The target was a GATA-type domain-containing protein from a Candidatus Woesearchaeota archaeon, possibly just one domain of it.

Target sequence: MKRWICPRCKKETQGFGATSRRDNSTQICSDCGTAEALFDWKVHVAQSKGNPLPEEEILEERKWLKEVDADGR

Starting nanobody (VHH), numbered sequentially: QVQLQESGGGVVGPGGSLRLACAFSGRGARNYDVAWFRQTPGEERDFVAAIDWSGEDTSYGDFVEGRFTITRDNAKNTVNLQMNFLKPEDTADYYCAAVSEKYYFSGLVYWGQGTQVTVSS

The predicted pose of the binder on its target:
Amino acid sequence: MKRWICPRCKKETQGFGATSRRDNSTQICSDCGTAEALFDWKVHVAQSKGNPLPEEEILEERKWLKEVDADGR
Amino acid sequence: QVQLQESGGGVVGPGGSLRLACAFSGRGARNYDVAWFRQTPGEERDFVAAIDWSGEDTSYGDFVEGRFTITRDNAKNTVNLQMNFLKPEDTADYYCAAVSEKYYFSGLVYWGQGTQVTVSS
Repeated sequence: MKRWICPRCKKETQGFGATSRRDNSTQICSDCGTAEALFDWKVHVAQSKGNPLPEEEILEERKWLKEVDADGR
Repeated sequence: QVQLQESGGGVVGPGGSLRLACAFSGRGARNYDVAWFRQTPGEERDFVAAIDWSGEDTSYGDFVEGRFTITRDNAKNTVNLQMNFLKPEDTADYYCAAVSEKYYFSGLVYWGQGTQVTVSS
């Protein structure tokens, strides 16, 4: 089974993983795919209760994606 | 510690309906949000639906298109997923998961063992 490093959590993983919801392109491990869906749930609940998450928290959750783009240089 | 067990999977023709149940137990289990995910072999795990601990807030994956309804009965310690107008594309293993808002962090998720849904023909 081929092993690879998840760019989101930086942990070694294997298998197919998931496509990140943040760009619909980058492959991340299955646990990170689940975590992204659950973060979206957190955003949904906060919005539905009239108290949306601060923008900085939303940006922090996808900060890893900037690192992926930088490494492409 | 929270324990989850899915039930209600089976085989149905296109356009049919199934009702999945997620039975949960353990100390504080009623304080957890519950979500459904699905997975086919060799594919990603897809978000299906979620419901908060009170039952007031729900969310659905885009592919649901109004066909599924998630409900929660804290007196019976169950979360149900009513699936209508099923398509062959809905064929998958369905998993429920319990998530604490307090412990929202990668890896703090309790999973059930899964129940197979097959939409044949």

Nothing was measured in a laboratory: every structure and every effect described here was predicted by computation.

## Design 1: positions 50, 52 and 104

Under p.Ala50Met+p.Asp52Leu+p.Tyr104Glu, the predicted interface became weaker. In the starting nanobody, the first reference, CDR2 residues Ala50 and Asp52 lay against target Trp41, and CDR3's Tyr104 against target Phe39 and Lys42. The variant could not be placed reliably, so its contacts were unknown. Crowding Trp41 and losing an aromatic ring were both possible causes.

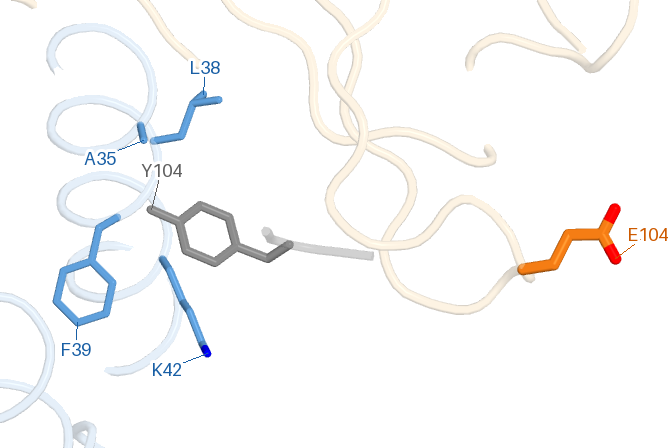
p.Tyr104Glu overlaid on the earlier pose near target Leu38, Phe39 and Lys42, with the old side chain gray, the new one orange and target residues blue. In every panel, a dashed line is a polar contact in that particular model; a bond that most other predictions lack is treated as absent in the text.

## Design 2: positions 51, 58 and 99

Binding-wise, the p.Ile51Tyr+p.Thr58Leu+p.Val99Lys variant was predicted to be impaired. In CDR2, Ile51 and Thr58 had only grazed target Trp41, with Thr58 also near His44, while CDR3's Val99 had rested on target Leu38. No dependable pose emerged. A charge beside leucine may have been costly, but was not tested alone.

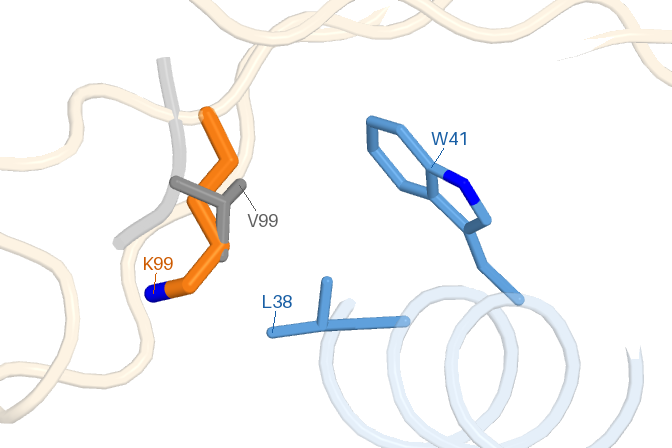
p.Val99Lys beside target Leu38 and Trp41.

## Design 3: position 104

What p.Tyr104Lys produced was weaker predicted binding. The variant's placement was uncertain, but this single substitution implicated position 104 directly. Lysine lacks the flat ring that had met target Phe39, and its charge may have repelled target Lys42.

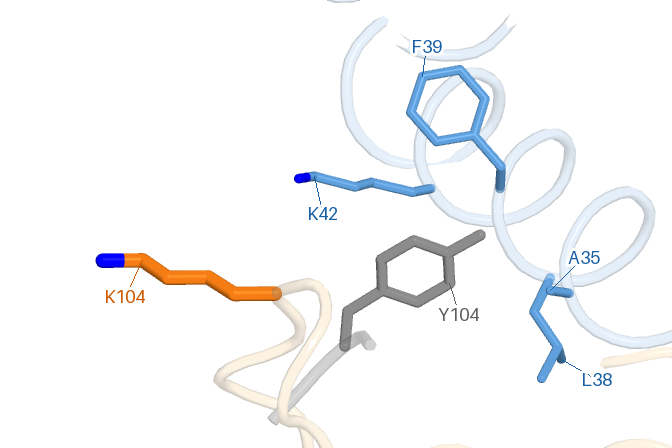
p.Tyr104Lys overlaid on the earlier pose near target Phe39 and Lys42.

## Design 4: positions 33, 58 and 104

In the p.Asp33Asn+p.Thr58Val+p.Tyr104Phe variant, the modelled interaction was weakened. CDR1's Asp33 had both touched and hydrogen-bonded to target Trp41. These conservative substitutions removed its charge and the hydroxyls at binder positions 58 and 104, but without a trustworthy pose their effects could not be separated.

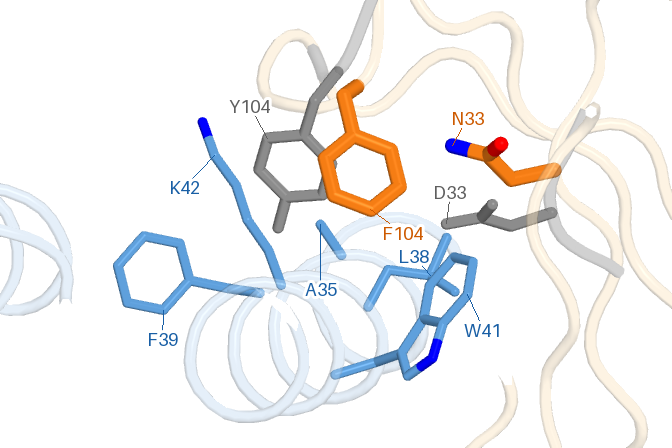
p.Tyr104Phe and p.Asp33Asn near target Phe39, Trp41 and Lys42.

## Design 5: position 33

Under p.Asp33Glu, the computed interface became weaker, with no well-defined pose. Glutamate keeps the charge but is one methylene longer, which suggested that the hydrogen bond to target Trp41 depended on aspartate's exact reach.

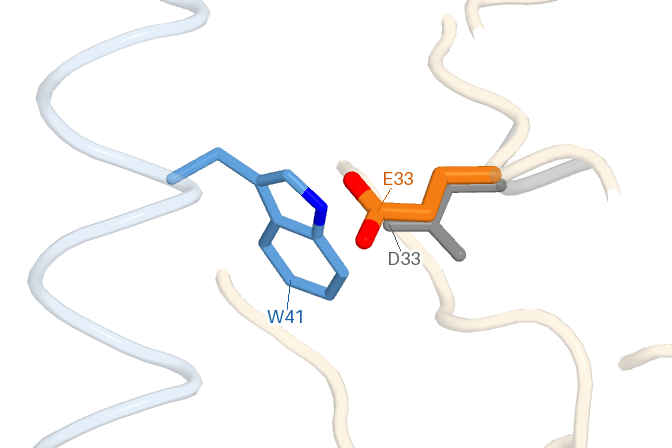
p.Asp33Glu overlaid on the earlier pose beside target Trp41.

## Design 6: positions 52, 99 and 104

Binding of the p.Asp52Ile+p.Val99Leu+p.Tyr104Gln variant was predicted to be impaired. It removed an acid beside target Trp41, enlarged the side chain on target Leu38, and took away the ring at target Phe39 and Lys42. Any of these could have mattered, and the placement was too doubtful to show which.

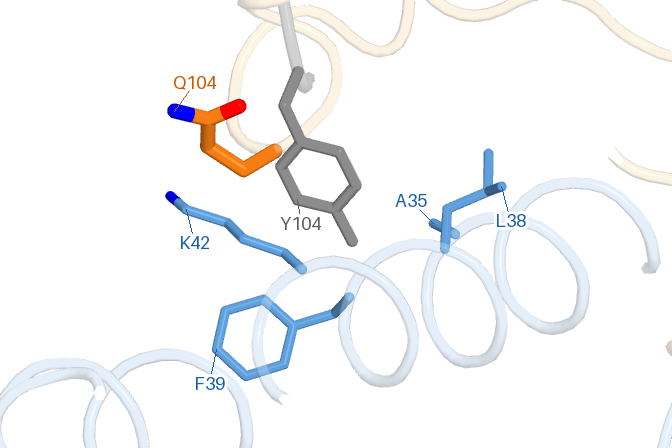
p.Tyr104Gln overlaid on the earlier pose near target Phe39 and Lys42.

## Design 7: positions 51, 99 and 104

p.Ile51Arg+p.Val99Pro+p.Tyr104Phe produced weaker predicted binding and no credible pose. Binder position 51 had made little target contact, so arginine might instead have disturbed the nanobody's own packing. Proline could also have bent the CDR3 backbone where Val99 had met target Leu38.

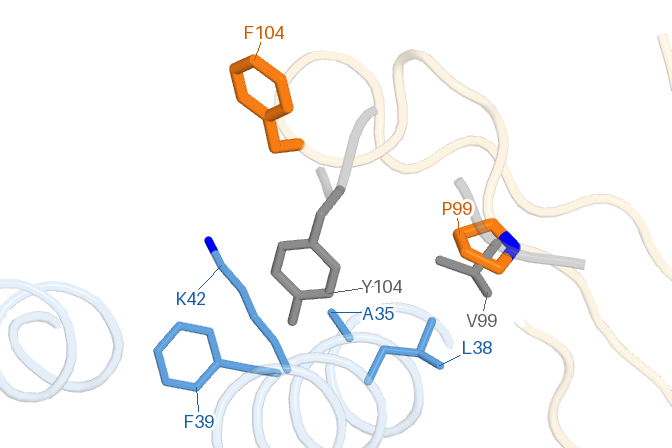
p.Tyr104Phe and p.Val99Pro overlaid on the earlier pose near target Leu38, Phe39 and Lys42.

## Design 8: positions 52, 106 and 109

In the p.Asp52Lys+p.Ser106Lys+p.Val109Leu variant, the predicted interaction was weakened. In CDR3, Ser106 had held no lasting contact and Val109 had only brushed target Leu38. The new arrangement was unresolved, though reversing binder position 52's charge near target Lys49 was a plausible liability. The starting nanobody remained the reference.

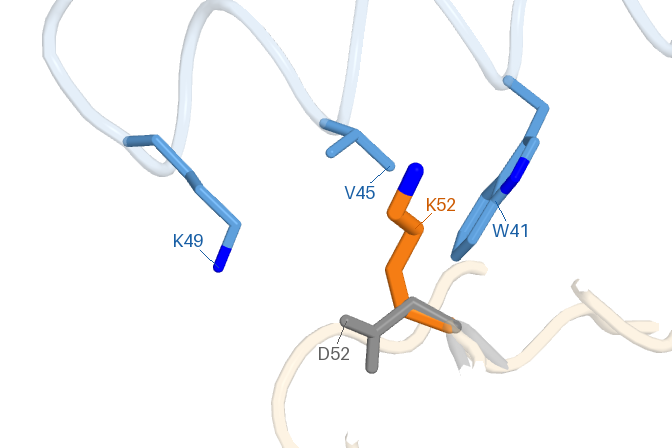
p.Asp52Lys overlaid on the earlier pose near target Trp41, Val45 and Lys49.

## Design 9: position 103

Under p.Tyr103Ser, the predicted interface became much stronger. CDR3's Tyr103 had made no consistent target contact, and serine only skimmed target Ala35 and Leu38. However, the backbone of binder Phe105 gained a hydrogen bond to target Arg8. Removing a bulky ring may have let the loop settle against the target, showing how a residue can matter through its neighbors. This design became the reference.

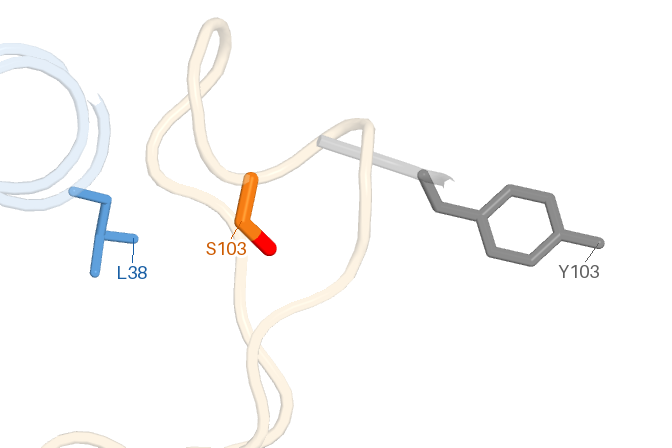
p.Tyr103Ser near target Leu38, with the old binder overlaid on the new pose.

## Design 10: positions 52, 59 and 105

Predicted binding was impaired in the p.Asp52Tyr+p.Ser59Arg+p.Phe105Thr variant. In CDR2, Tyr52 touched target Trp41 and Val45 but lost the salt bridge to Lys49 that Asp52 made in the reference. Arg59 added target His44 to serine's Trp41 contact.

In CDR3, Thr105 kept neither phenylalanine's contact with target Phe39 nor its backbone bond to Arg8. Hydrogen bonds from binder Asp33 to target Trp41 and binder Asp57 to target Ser48 also disappeared. The added packing apparently could not offset these losses.

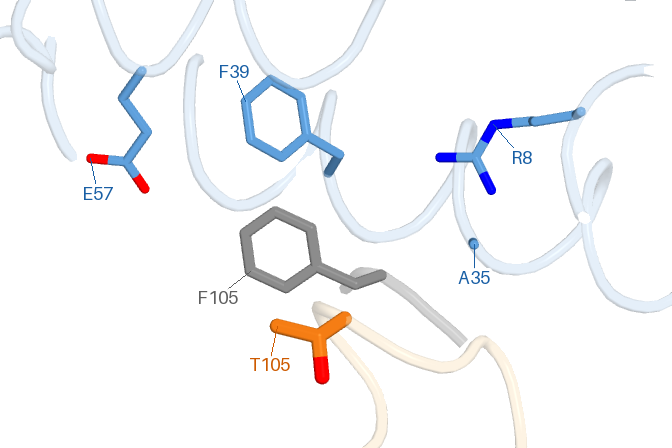
p.Phe105Thr near target Arg8, Ala35 and Phe39.

## Design 11: position 52

What p.Asp52Glu produced was tighter predicted binding. Like aspartate, glutamate lay against target Trp41 and formed a salt bridge with Lys49, while binder Asp33 regained packing against Trp41. The extra methylene may have let the acid reach the lysine more comfortably. This design became the reference.

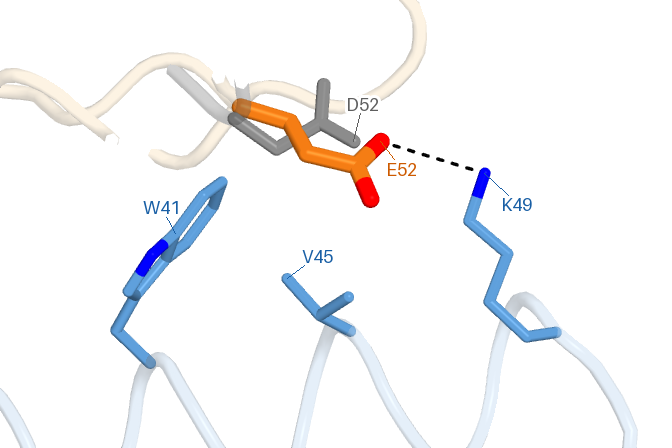
p.Asp52Glu beside target Trp41, Val45 and Lys49.

## Design 12: position 106

In the p.Ser106Gly variant, the modelled interaction was greatly weakened. Serine had lightly touched target Asp31 and Ala35. Glycine also grazed target Arg8, Lys11 and Cys32, and binder Tyr104 gained a backbone hydrogen bond to Arg8. These contacts did not explain the decline, although glycine might have made CDR3 too flexible.

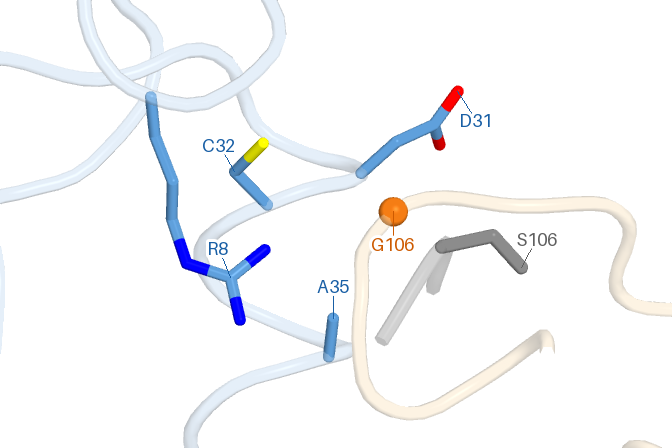
p.Ser106Gly near target Arg8, Asp31, Cys32 and Ala35.

## Design 13: position 106

Under p.Ser106Arg, the predicted interface became much weaker. Arginine kept faint contacts with target Asp31 and Ala35 and approached Arg8, a like charge, without forming a salt bridge to Asp31. Since glycine also fared badly, charge could not be the whole story; the loop may have needed serine's small, polar side chain.

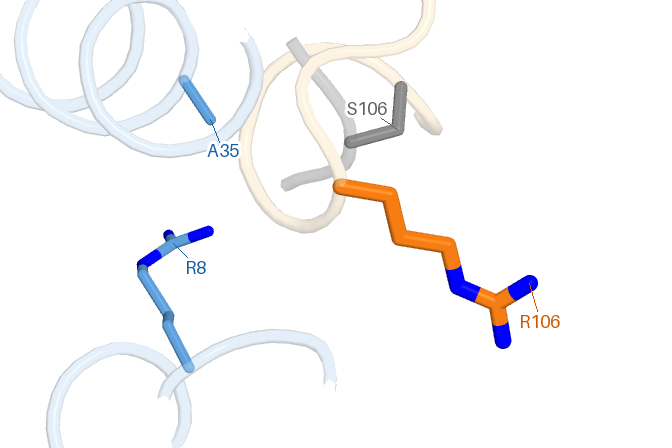
p.Ser106Arg near target Arg8 and Ala35.

## Design 14: position 107

Binding-wise, the p.Gly107Met variant was predicted to be severely impaired. CDR3's glycine had skimmed target Asp31, Thr34 and Ala35, whereas methionine lay against Leu38 and Lys42. Binder Arg45, Asp57 and Phe105 gained packing against target Ser30, Val45 and Arg8, respectively.

However, the hydrogen bonds to target Trp41 and Ser48 were lost, as was binder Phe37's contact with target Ala37. Such scattered changes suggested that adding a side chain had displaced the loop and shifted the whole binder.

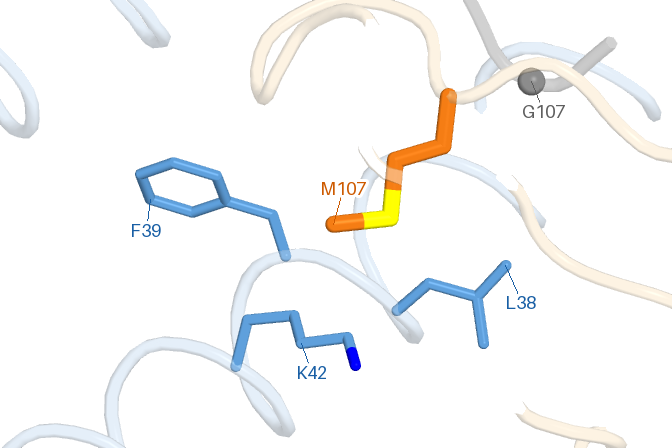
p.Gly107Met near target Leu38, Phe39 and Lys42, with the old binder overlaid on the new pose.

## Design 15: position 108

p.Leu108Phe left predicted binding essentially unaltered. This CDR3 leucine had only brushed target Asp31, and phenylalanine made no persistent contact, consistent with a tolerant position at the interface's edge. The reference stayed the same.

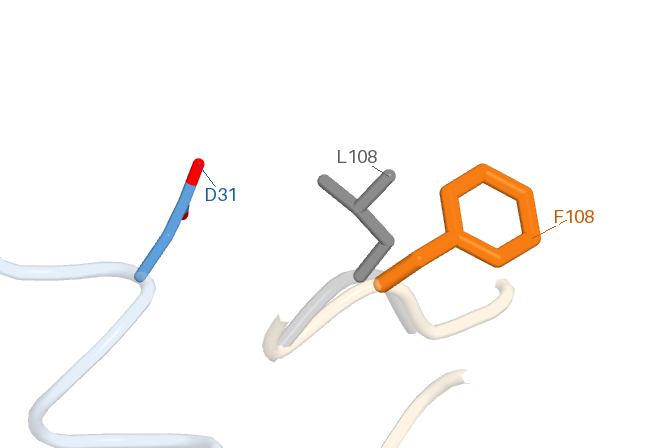
p.Leu108Phe near target Asp31.

## Design 16: positions 53, 57 and 104

In the p.Trp53Leu+p.Asp57Ile+p.Tyr104Phe variant, the predicted interaction was strengthened. CDR2 position 53 had no stable target contact before or after, and Phe104 retained tyrosine's contacts with target Leu38, Phe39 and Lys42. CDR2 position 57 exchanged a hydrogen bond to target Ser48 and a salt bridge to Lys49 for packing across Trp41, Val45, Ser48 and Lys49.

Binder Glu44 lost its hydrogen bonds to target Thr19, and binder Glu56 its salt bridge to Lys49. Isoleucine's coverage of this partly nonpolar helix face may have outweighed those losses, but none of the three substitutions was isolated. All were carried forward.

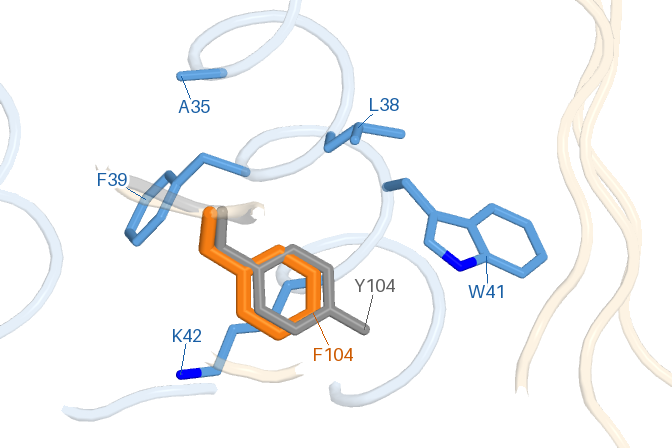
p.Tyr104Phe near target Leu38, Phe39 and Lys42.

## What the predictions favor

The best design was design 16, carrying p.Asp52Glu+p.Trp53Leu+p.Asp57Ile+p.Tyr103Ser+p.Tyr104Phe. Its interface was modelled with confidence, and its predicted binding was far better than the starting nanobody's.

Final sequence: QVQLQESGGGVVGPGGSLRLACAFSGRGARNYDVAWFRQTPGEERDFVAAIELSGEITSYGDFVEGRFTITRDNAKNTVNLQMNFLKPEDTADYYCAAVSEKSFFSGLVYWGQGTQVTVSS

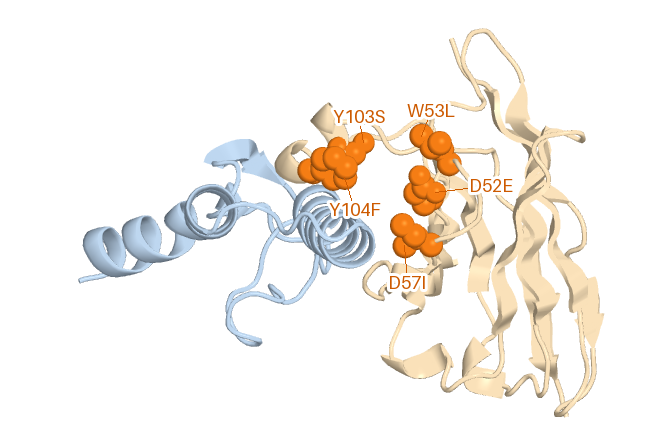
The final complex, with the target pale blue, the binder pale orange and side chains that differ from the start as orange spheres.

The predictions favored a binder that covered the target's helical surface from Thr34 to Lys49. Target Trp41 was the hub, hydrogen-bonded by binder Asp33 and surrounded by Ala50, Glu52, Ile57 and Ser59. Target Leu38 was met by nonpolar binder residues Phe37, Val99 and Phe104, whose ring also reached Phe39 and Lys42.

Binder framework residues Phe37, Arg45 and Trp111 converged on target Thr34. Salt bridges flanked the core, joining binder Glu52, Glu101 and Arg45 to target Lys49, Lys42 and Asp31, respectively, while binder Phe105's backbone held target Arg8.

In the binder, the predictions favored a short acid at 33, a longer acid at 52, an aromatic ring at 104, serine at 103 and 106, and glycine at 107. Hydrophobic Ile57 and aromatic Phe105 were supported less directly. The predictions argued against lengthening Asp33, placing positive charge at 104 or 106, making 106 a glycine, or adding bulk at 107, even when new contacts appeared.